The target was the UPF0235 protein MTH_637 from Methanothermobacter thermautotrophicus.

Target sequence: MITMDCLREVGDDLLVNIEVSPASGKFGIPSYNEWRKRIEVKIHSPPQKGKANREIIKEFSETFGRDVEIVSGQKSRQKTIRIQGMGRDLFLKLVSEKFGLEIP

Starting binder: NEEIRKLFRETIAFVAKYAGKNLDEEIRKAREALAASDSLEGEKVALEKIAKILDLVDEDIPEEEEDEGLAELVKLDKKVDRLMERVLRELRQ

Modelled complex:
């Protein structure tokens, strides 16, 4: 059982705490920062926060096949996103399969 | 610890350059934690307060300065992470 402070189920949706690294080549979810309790997310977009937010929504929606929104941290590298119709176990399976990420 | 003191000075400079709000209280708290950081637990607290300051400034970086401001923020956050990981590793021993 992974002890997760970065994920919270709310109804049928999943809230995910992330930390964004802009201008990093290509989109990826390479690691989990244990002391910050946030999933690291690398994006291609330049650091302008509107562009970063659009890439995050696009890439997460494509990766998980679900509607995605940013629910806090619009102007911060530390954001919370909501993935509609997503559960904790399926999310962990998909990030493991698609990015090789194992969250302790 | 000299590395954490250097990071704090760099954080103060970053605040002066980009903050759009008053962070005097947060800086005072970090300075107090740093002055009391003669133990690993004290170093952990000082780094946590520095990380909080950096997060608060992140919200204020003007759009026209985001290229350089976010690059500098990332460098400072990586230093926080490196030092915190070392402190936490030593605390577990």
């Amino acid at each position: 059982m992974i002890t997760m402070d970065c994920l919270r189920e709310v109804g049928d949706d999943l809230l995910v705490n992330i930390e964004v690294s802009p201008a990093s080549g290509k989109f990826g979810i390479p690691s989990y920062n244990e002391w910050r309790k946030r999933i690291e997310v690398k994006i291609h977009s330049p650091p302008q926060k509107g562009k970063a937010n659009r890439e995050i929504i696009k890439e997460f929606s494509e990766t998980f096949g679900r509607d995605v929104e940013i629910v806090s941290g619009q102007k911060s590298r530390q954001k919370t996103i909501r993935i509609q119709g997503m559960g904790r176990d399926l999310f962990l399976k998909l990030v493991s399969e698609k990015f090789g990420l194992e969250i302790p | 610890n000299e590395e954490i003191r250097k990071l704090f000075r760099e954080t103060i400079a970053f605040v002066a350059k980009y903050a759009g709000k008053n962070l005097d209280e947060e800086i005072r708290k970090a300075r107090e934690a740093l002055a009391a950081s003669d133990s690993l637990e004290g170093e952990k607290v000082a780094l946590e307060k520095i990380a909080k300051i950096l997060d608060l400034v992140d919200e204020d970086i003007p759009e026209e300065e985001e290229d350089e401001g976010l690059a500098e923020l990332v460098k400072l956050d990586k230093k926080v992470d490196r030092l915190m990981e070392r402190v936490l590793r030593e605390l577990r021993q």

All structures and binding changes described here were predicted by computation, not observed in experiments.

## Design 1: Glu59Gln + Asp81Leu

With Glu59Gln + Asp81Leu, the binder was predicted to bind far more weakly than the starting design, which remained the incumbent. Asp81, in binder helix 4, had hydrogen-bonded to target Asn33 and Trp35 and formed a salt bridge with target Arg36. Leucine merely rested against the tryptophan. Position 59 only grazed the target either way, so the lost polar contacts were the likelier cause.

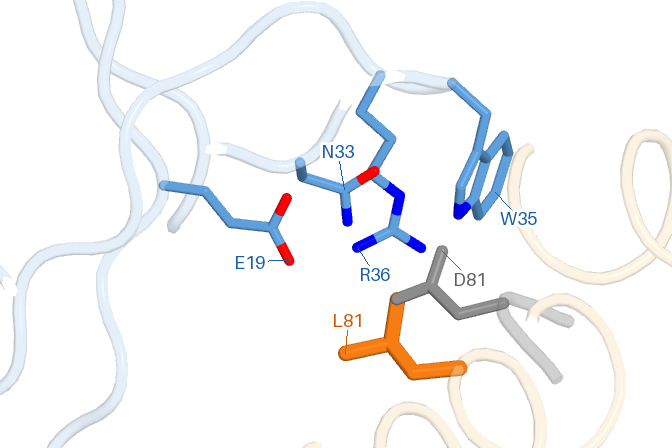
Asp81Leu beside target Glu19, Asn33, Trp35 and Arg36, with the old side chain gray, the new one orange and target residues blue. In every panel, a dashed line is a polar contact in that particular model; only those that persist from model to model count as bonds in the text.

## Design 2: Asp67Ala

Asp67Ala was expected to enhance affinity slightly and was carried forward. This helix 4 position gave up a hydrogen bond to target Gln48, and alanine just brushed target Pro47. The bond may not have repaid the cost of stripping water from a charged group.

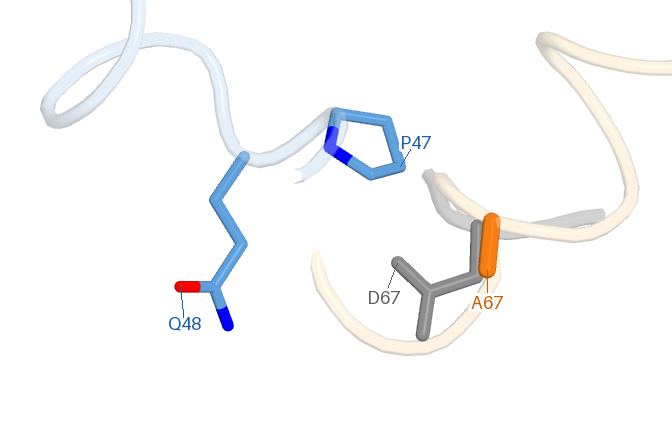
Asp67Ala near target Pro47 and Gln48.

## Design 3: Ala71Ile + Asp77Ser

Ala71Ile + Asp77Ser left predicted affinity about the same, and the incumbent stayed. In helix 4, Asp77 had formed salt bridges with target Arg36 and Arg77 while lying near the like charge of target Glu19. Serine offered only a hydrogen bond to Arg77. Relief from repulsion may have partly offset the lost attraction, although binder Ile71, without lasting target contacts, could have contributed indirectly.

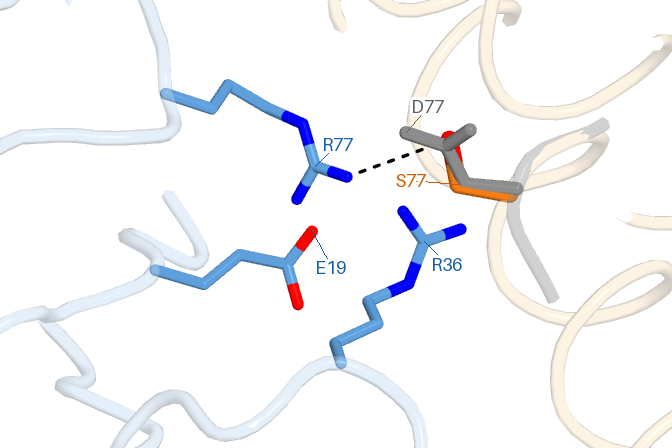
Asp77Ser among target Glu19, Arg36 and Arg77.

## Design 4: Ala51Ser + Asp77Ala

No appreciable change in affinity was expected from Ala51Ser + Asp77Ala, and neither edit was kept. Alanine removed the salt bridges at position 77, while Ser51 in binder helix 3 gained a hydrogen bond to target Arg36. One edit may have compensated for the other.

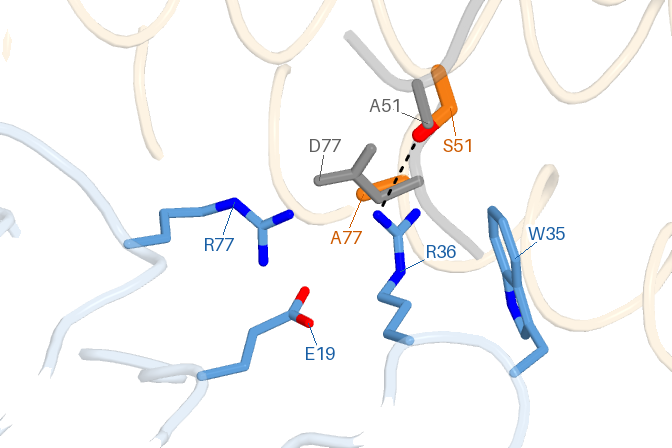
Asp77Ala and Ala51Ser with target Glu19, Trp35, Arg36 and Arg77.

## Design 5: Ala67Trp + Met84Val

Ala67Trp + Met84Val was expected to reduce affinity and was dropped. Despite its bulk, binder Trp67 only skimmed target Gln48. Binder Val84 still lay against target Trp35, but valine is shorter than methionine and less suited to a helix. Binder Asp58 also lost its bonds to target Lys49. Either edit could have been responsible.

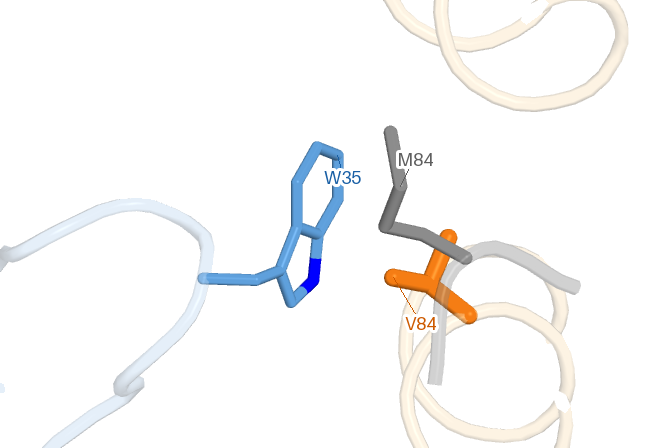
Met84Val next to target Trp35.

## Design 6: Ala36Arg + Leu70Glu

The Ala36Arg + Leu70Glu design was predicted to bind more tightly and became the incumbent. Leu70, in helix 4, had nestled against target Pro47 and Lys49. Glutamate, with a short hydrocarbon stem and a charged tip, preserved that packing and added a salt bridge to the lysine. The binder's new Arg36, in helix 2, had no persistent target contact, making Glu70 the likelier contributor, though it was not tested alone.

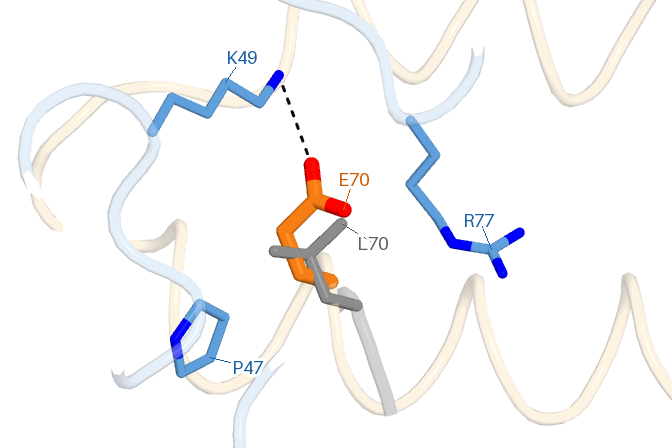
Leu70Glu beside target Pro47, Lys49 and Arg77.

## Design 7: Ile12Val

Ile12Val gave a binder predicted to bind more weakly, so isoleucine stayed. Neither side chain engaged the target from helix 1, yet binder Glu66 lost its hydrogen bond to the backbone of target Lys49, and binder Asp81 lost its bond to target Asn33. The smaller residue may have altered the internal packing that positioned helix 4.

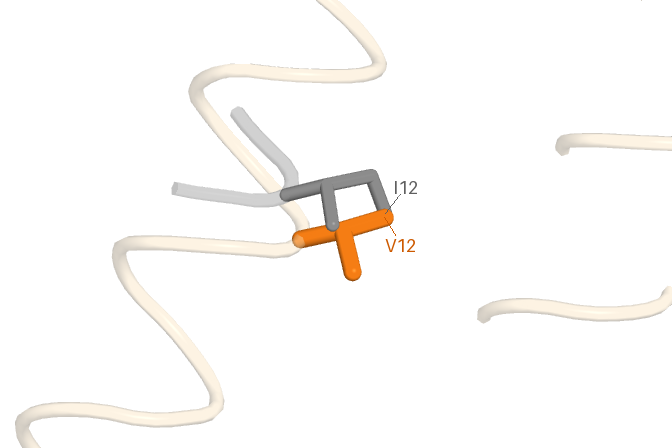
Ile12Val, with no target residue close enough to draw.

## Design 8: Arg9Glu + Asp38Gly

Predicted affinity was essentially unchanged by Arg9Glu + Asp38Gly, and the incumbent stood. These positions, in helix 1 and a loop, made no sustained target contact before or after. Binder Asp58 lost its bonds to target Lys49, so the contacts did not readily explain the neutral result.

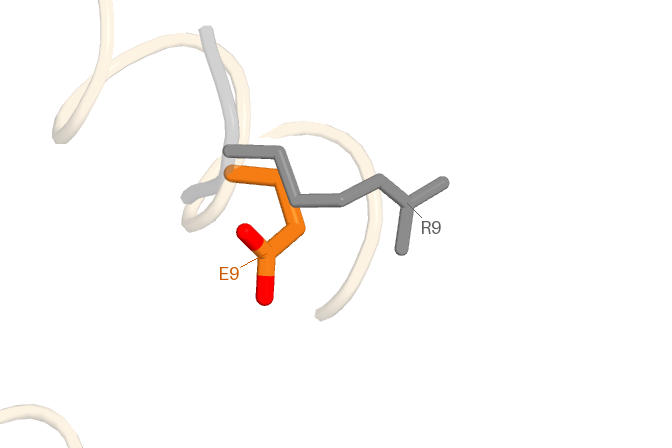
Arg9Glu, with no target residue nearby.

## Design 9: Ser39Asp + Ile53Val + Val57Ala

Ser39Asp + Ile53Val + Val57Ala was expected to leave affinity much as it was, and was not retained. Loop position 39 and helix 3 positions 53 and 57 had no stable hold on the target in either form. Elsewhere, binder Arg92 gained a salt bridge to target Glu34, perhaps balancing lost packing against target Gln48 and Arg77.

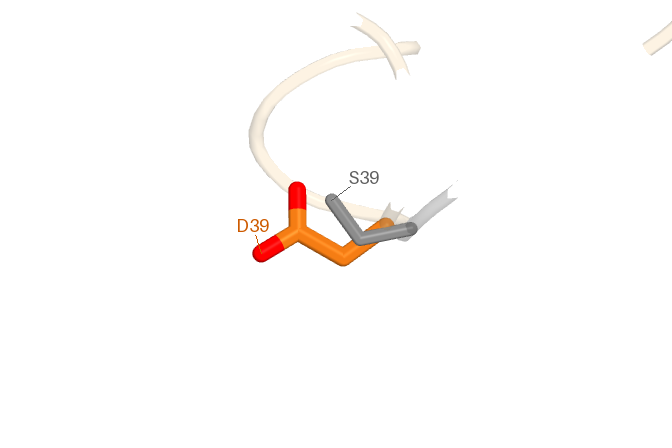
Ser39Asp, with no target residue in drawing range.

## Design 10: Asp77Ser

On its own, Asp77Ser was expected to reduce affinity, and aspartate was kept. Salt bridges to target Arg36 and Arg77 again gave way to a hydrogen bond to Arg77. This suggested that their attraction outweighed repulsion from target Glu19 here. In designs 3 and 4, the companion edits or the earlier incumbent's sequence may have masked that cost.

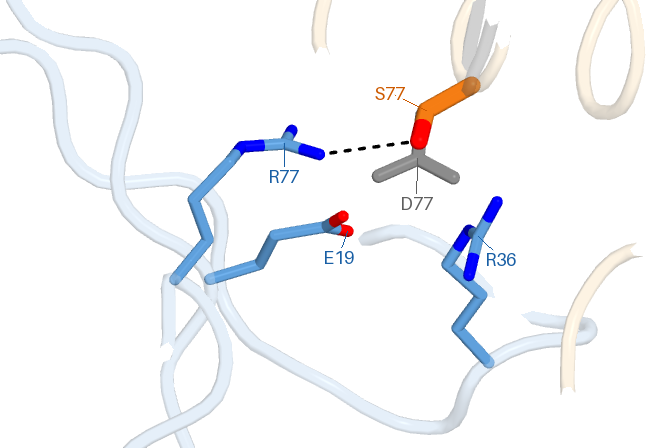
Asp77Ser facing target Glu19, Arg36 and Arg77.

## Design 11: Asp58Leu

The Asp58Leu design was predicted to bind far more weakly and was discarded. From helix 3, Asp58 had made a salt bridge and a backbone hydrogen bond with target Lys49, leaned on target Ser76 and hydrogen-bonded to the backbone of target Arg77. With leucine, the binder could not be placed reliably, so its contacts were uncertain. The carboxylate had probably served as an anchor.

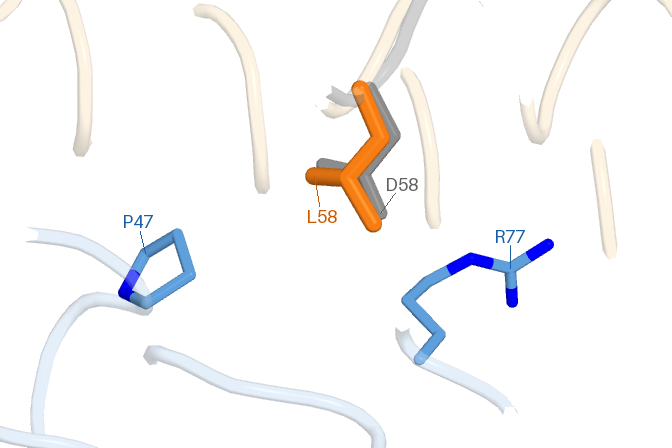
Asp58Leu near target Pro47 and Arg77, with the old binder laid onto the new pose.

## Design 12: Glu2Arg + Asp38Gly + Asp60Ser

Glu2Arg + Asp38Gly + Asp60Ser was expected to enhance affinity slightly, and all three edits entered the incumbent. They lay in helix 1, a loop and helix 3, respectively, without consistent target contacts before or after. Binder Glu66 lost its packing against target Gln48, and nothing in the contacts explained the gain.

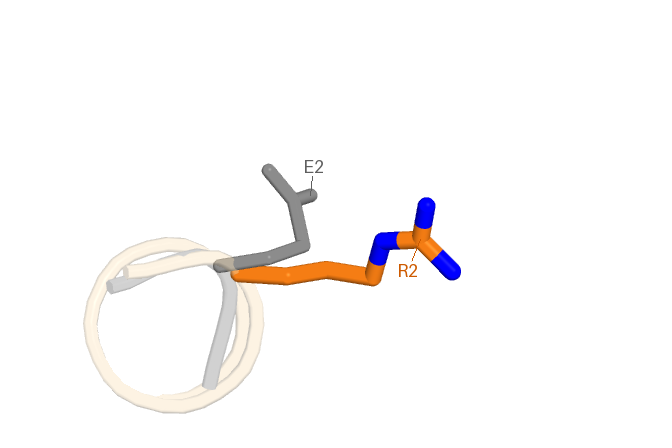
Glu2Arg, with no target residue near enough to show.

## Design 13: Asp58Tyr + Glu66Trp + Asp81Tyr

After Asp58Tyr + Glu66Trp + Asp81Tyr, the binder was predicted to bind far more weakly, and the incumbent held. In a shifted pose, Tyr58 lay against target Pro47, Ser76 and Arg77, Trp66 against target Pro46 and Pro47, and Tyr81 against target Asn33. The replaced acids' hydrogen bonds and salt bridges vanished, as did the bridge from binder Glu70 to target Lys49. Aromatic packing apparently could not substitute for charge pairing on this basic surface.

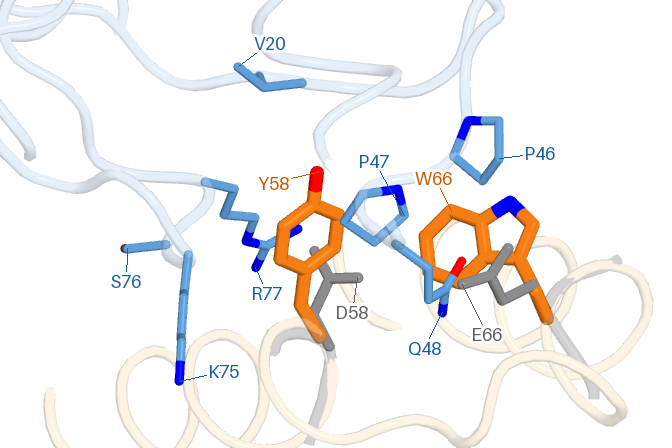
Asp58Tyr and Glu66Trp near target Pro46, Pro47, Ser76 and Arg77, with the old binder laid onto the new pose.

## Design 14: Leu73Tyr

Leu73Tyr was expected to reduce affinity sharply and was rejected. Both side chains pressed against target Arg77 from helix 4, but the surrounding contacts changed. Binder Glu70 gained a salt bridge to that arginine, while binder Asp58 lost its bridge to target Lys49 and its packing against target Ser76. The larger ring may have crowded its neighbours.

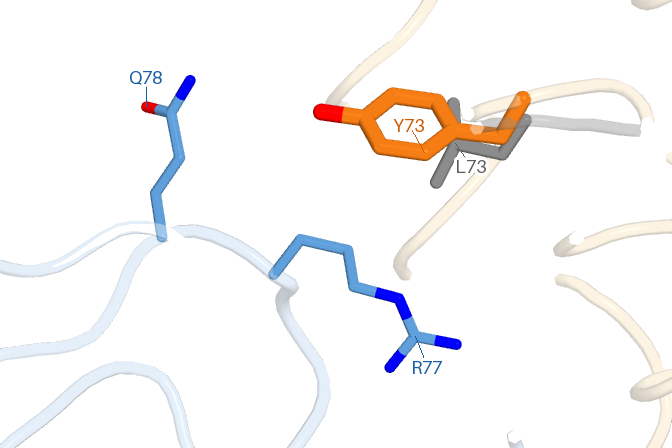
Leu73Tyr beside target Arg77 and Gln78.

## The final design and what the target favored

Design 12 was the best overall and was predicted to bind far more tightly than the start. It carried Glu2Arg + Ala36Arg + Asp38Gly + Asp60Ser + Asp67Ala + Leu70Glu.

Final binder: NREIRKLFRETIAFVAKYAGKNLDEEIRKAREALARSGSLEGEKVALEKIAKILDLVDESIPEEEEAEGEAELVKLDKKVDRLMERVLRELRQ

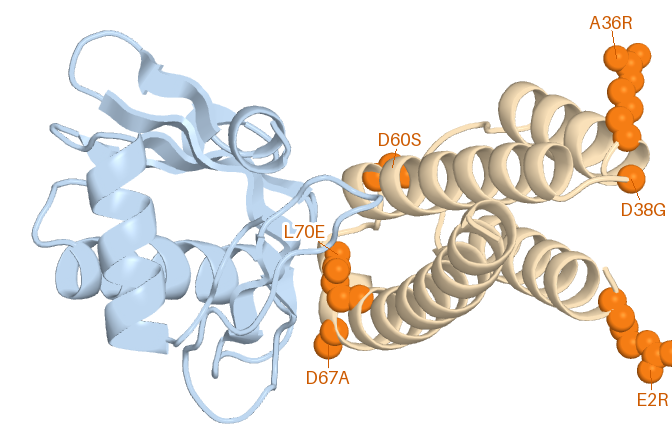
The final complex, with the target pale blue, the binder pale orange and side chains that differ from the start as orange spheres.

The predictions favored acidic side chains on binder helices 3 and 4 facing the target's basic residues: Asp58 and Glu70 at target Lys49, Asp77 at target Arg36 and Arg77, and Asp81 at target Arg36, with hydrogen bonds to nearby Asn33 and Trp35. Binder Asp55 and Glu66 added hydrogen bonds to target Ser76 and the Lys49 backbone, respectively.

Moderately sized nonpolar residues completed the interface, with binder Leu73 and Val74 against target Arg77, and binder Val80, Met84 and Leu88 around target Trp35. Alanine sufficed at binder position 67.

The predictions argued against trading the anchoring acids for hydrophobic or aromatic residues, most clearly at binder position 58, and against tyrosine at 73. They also disfavored shortening binder Ile12, which appeared to support the interface without being part of it.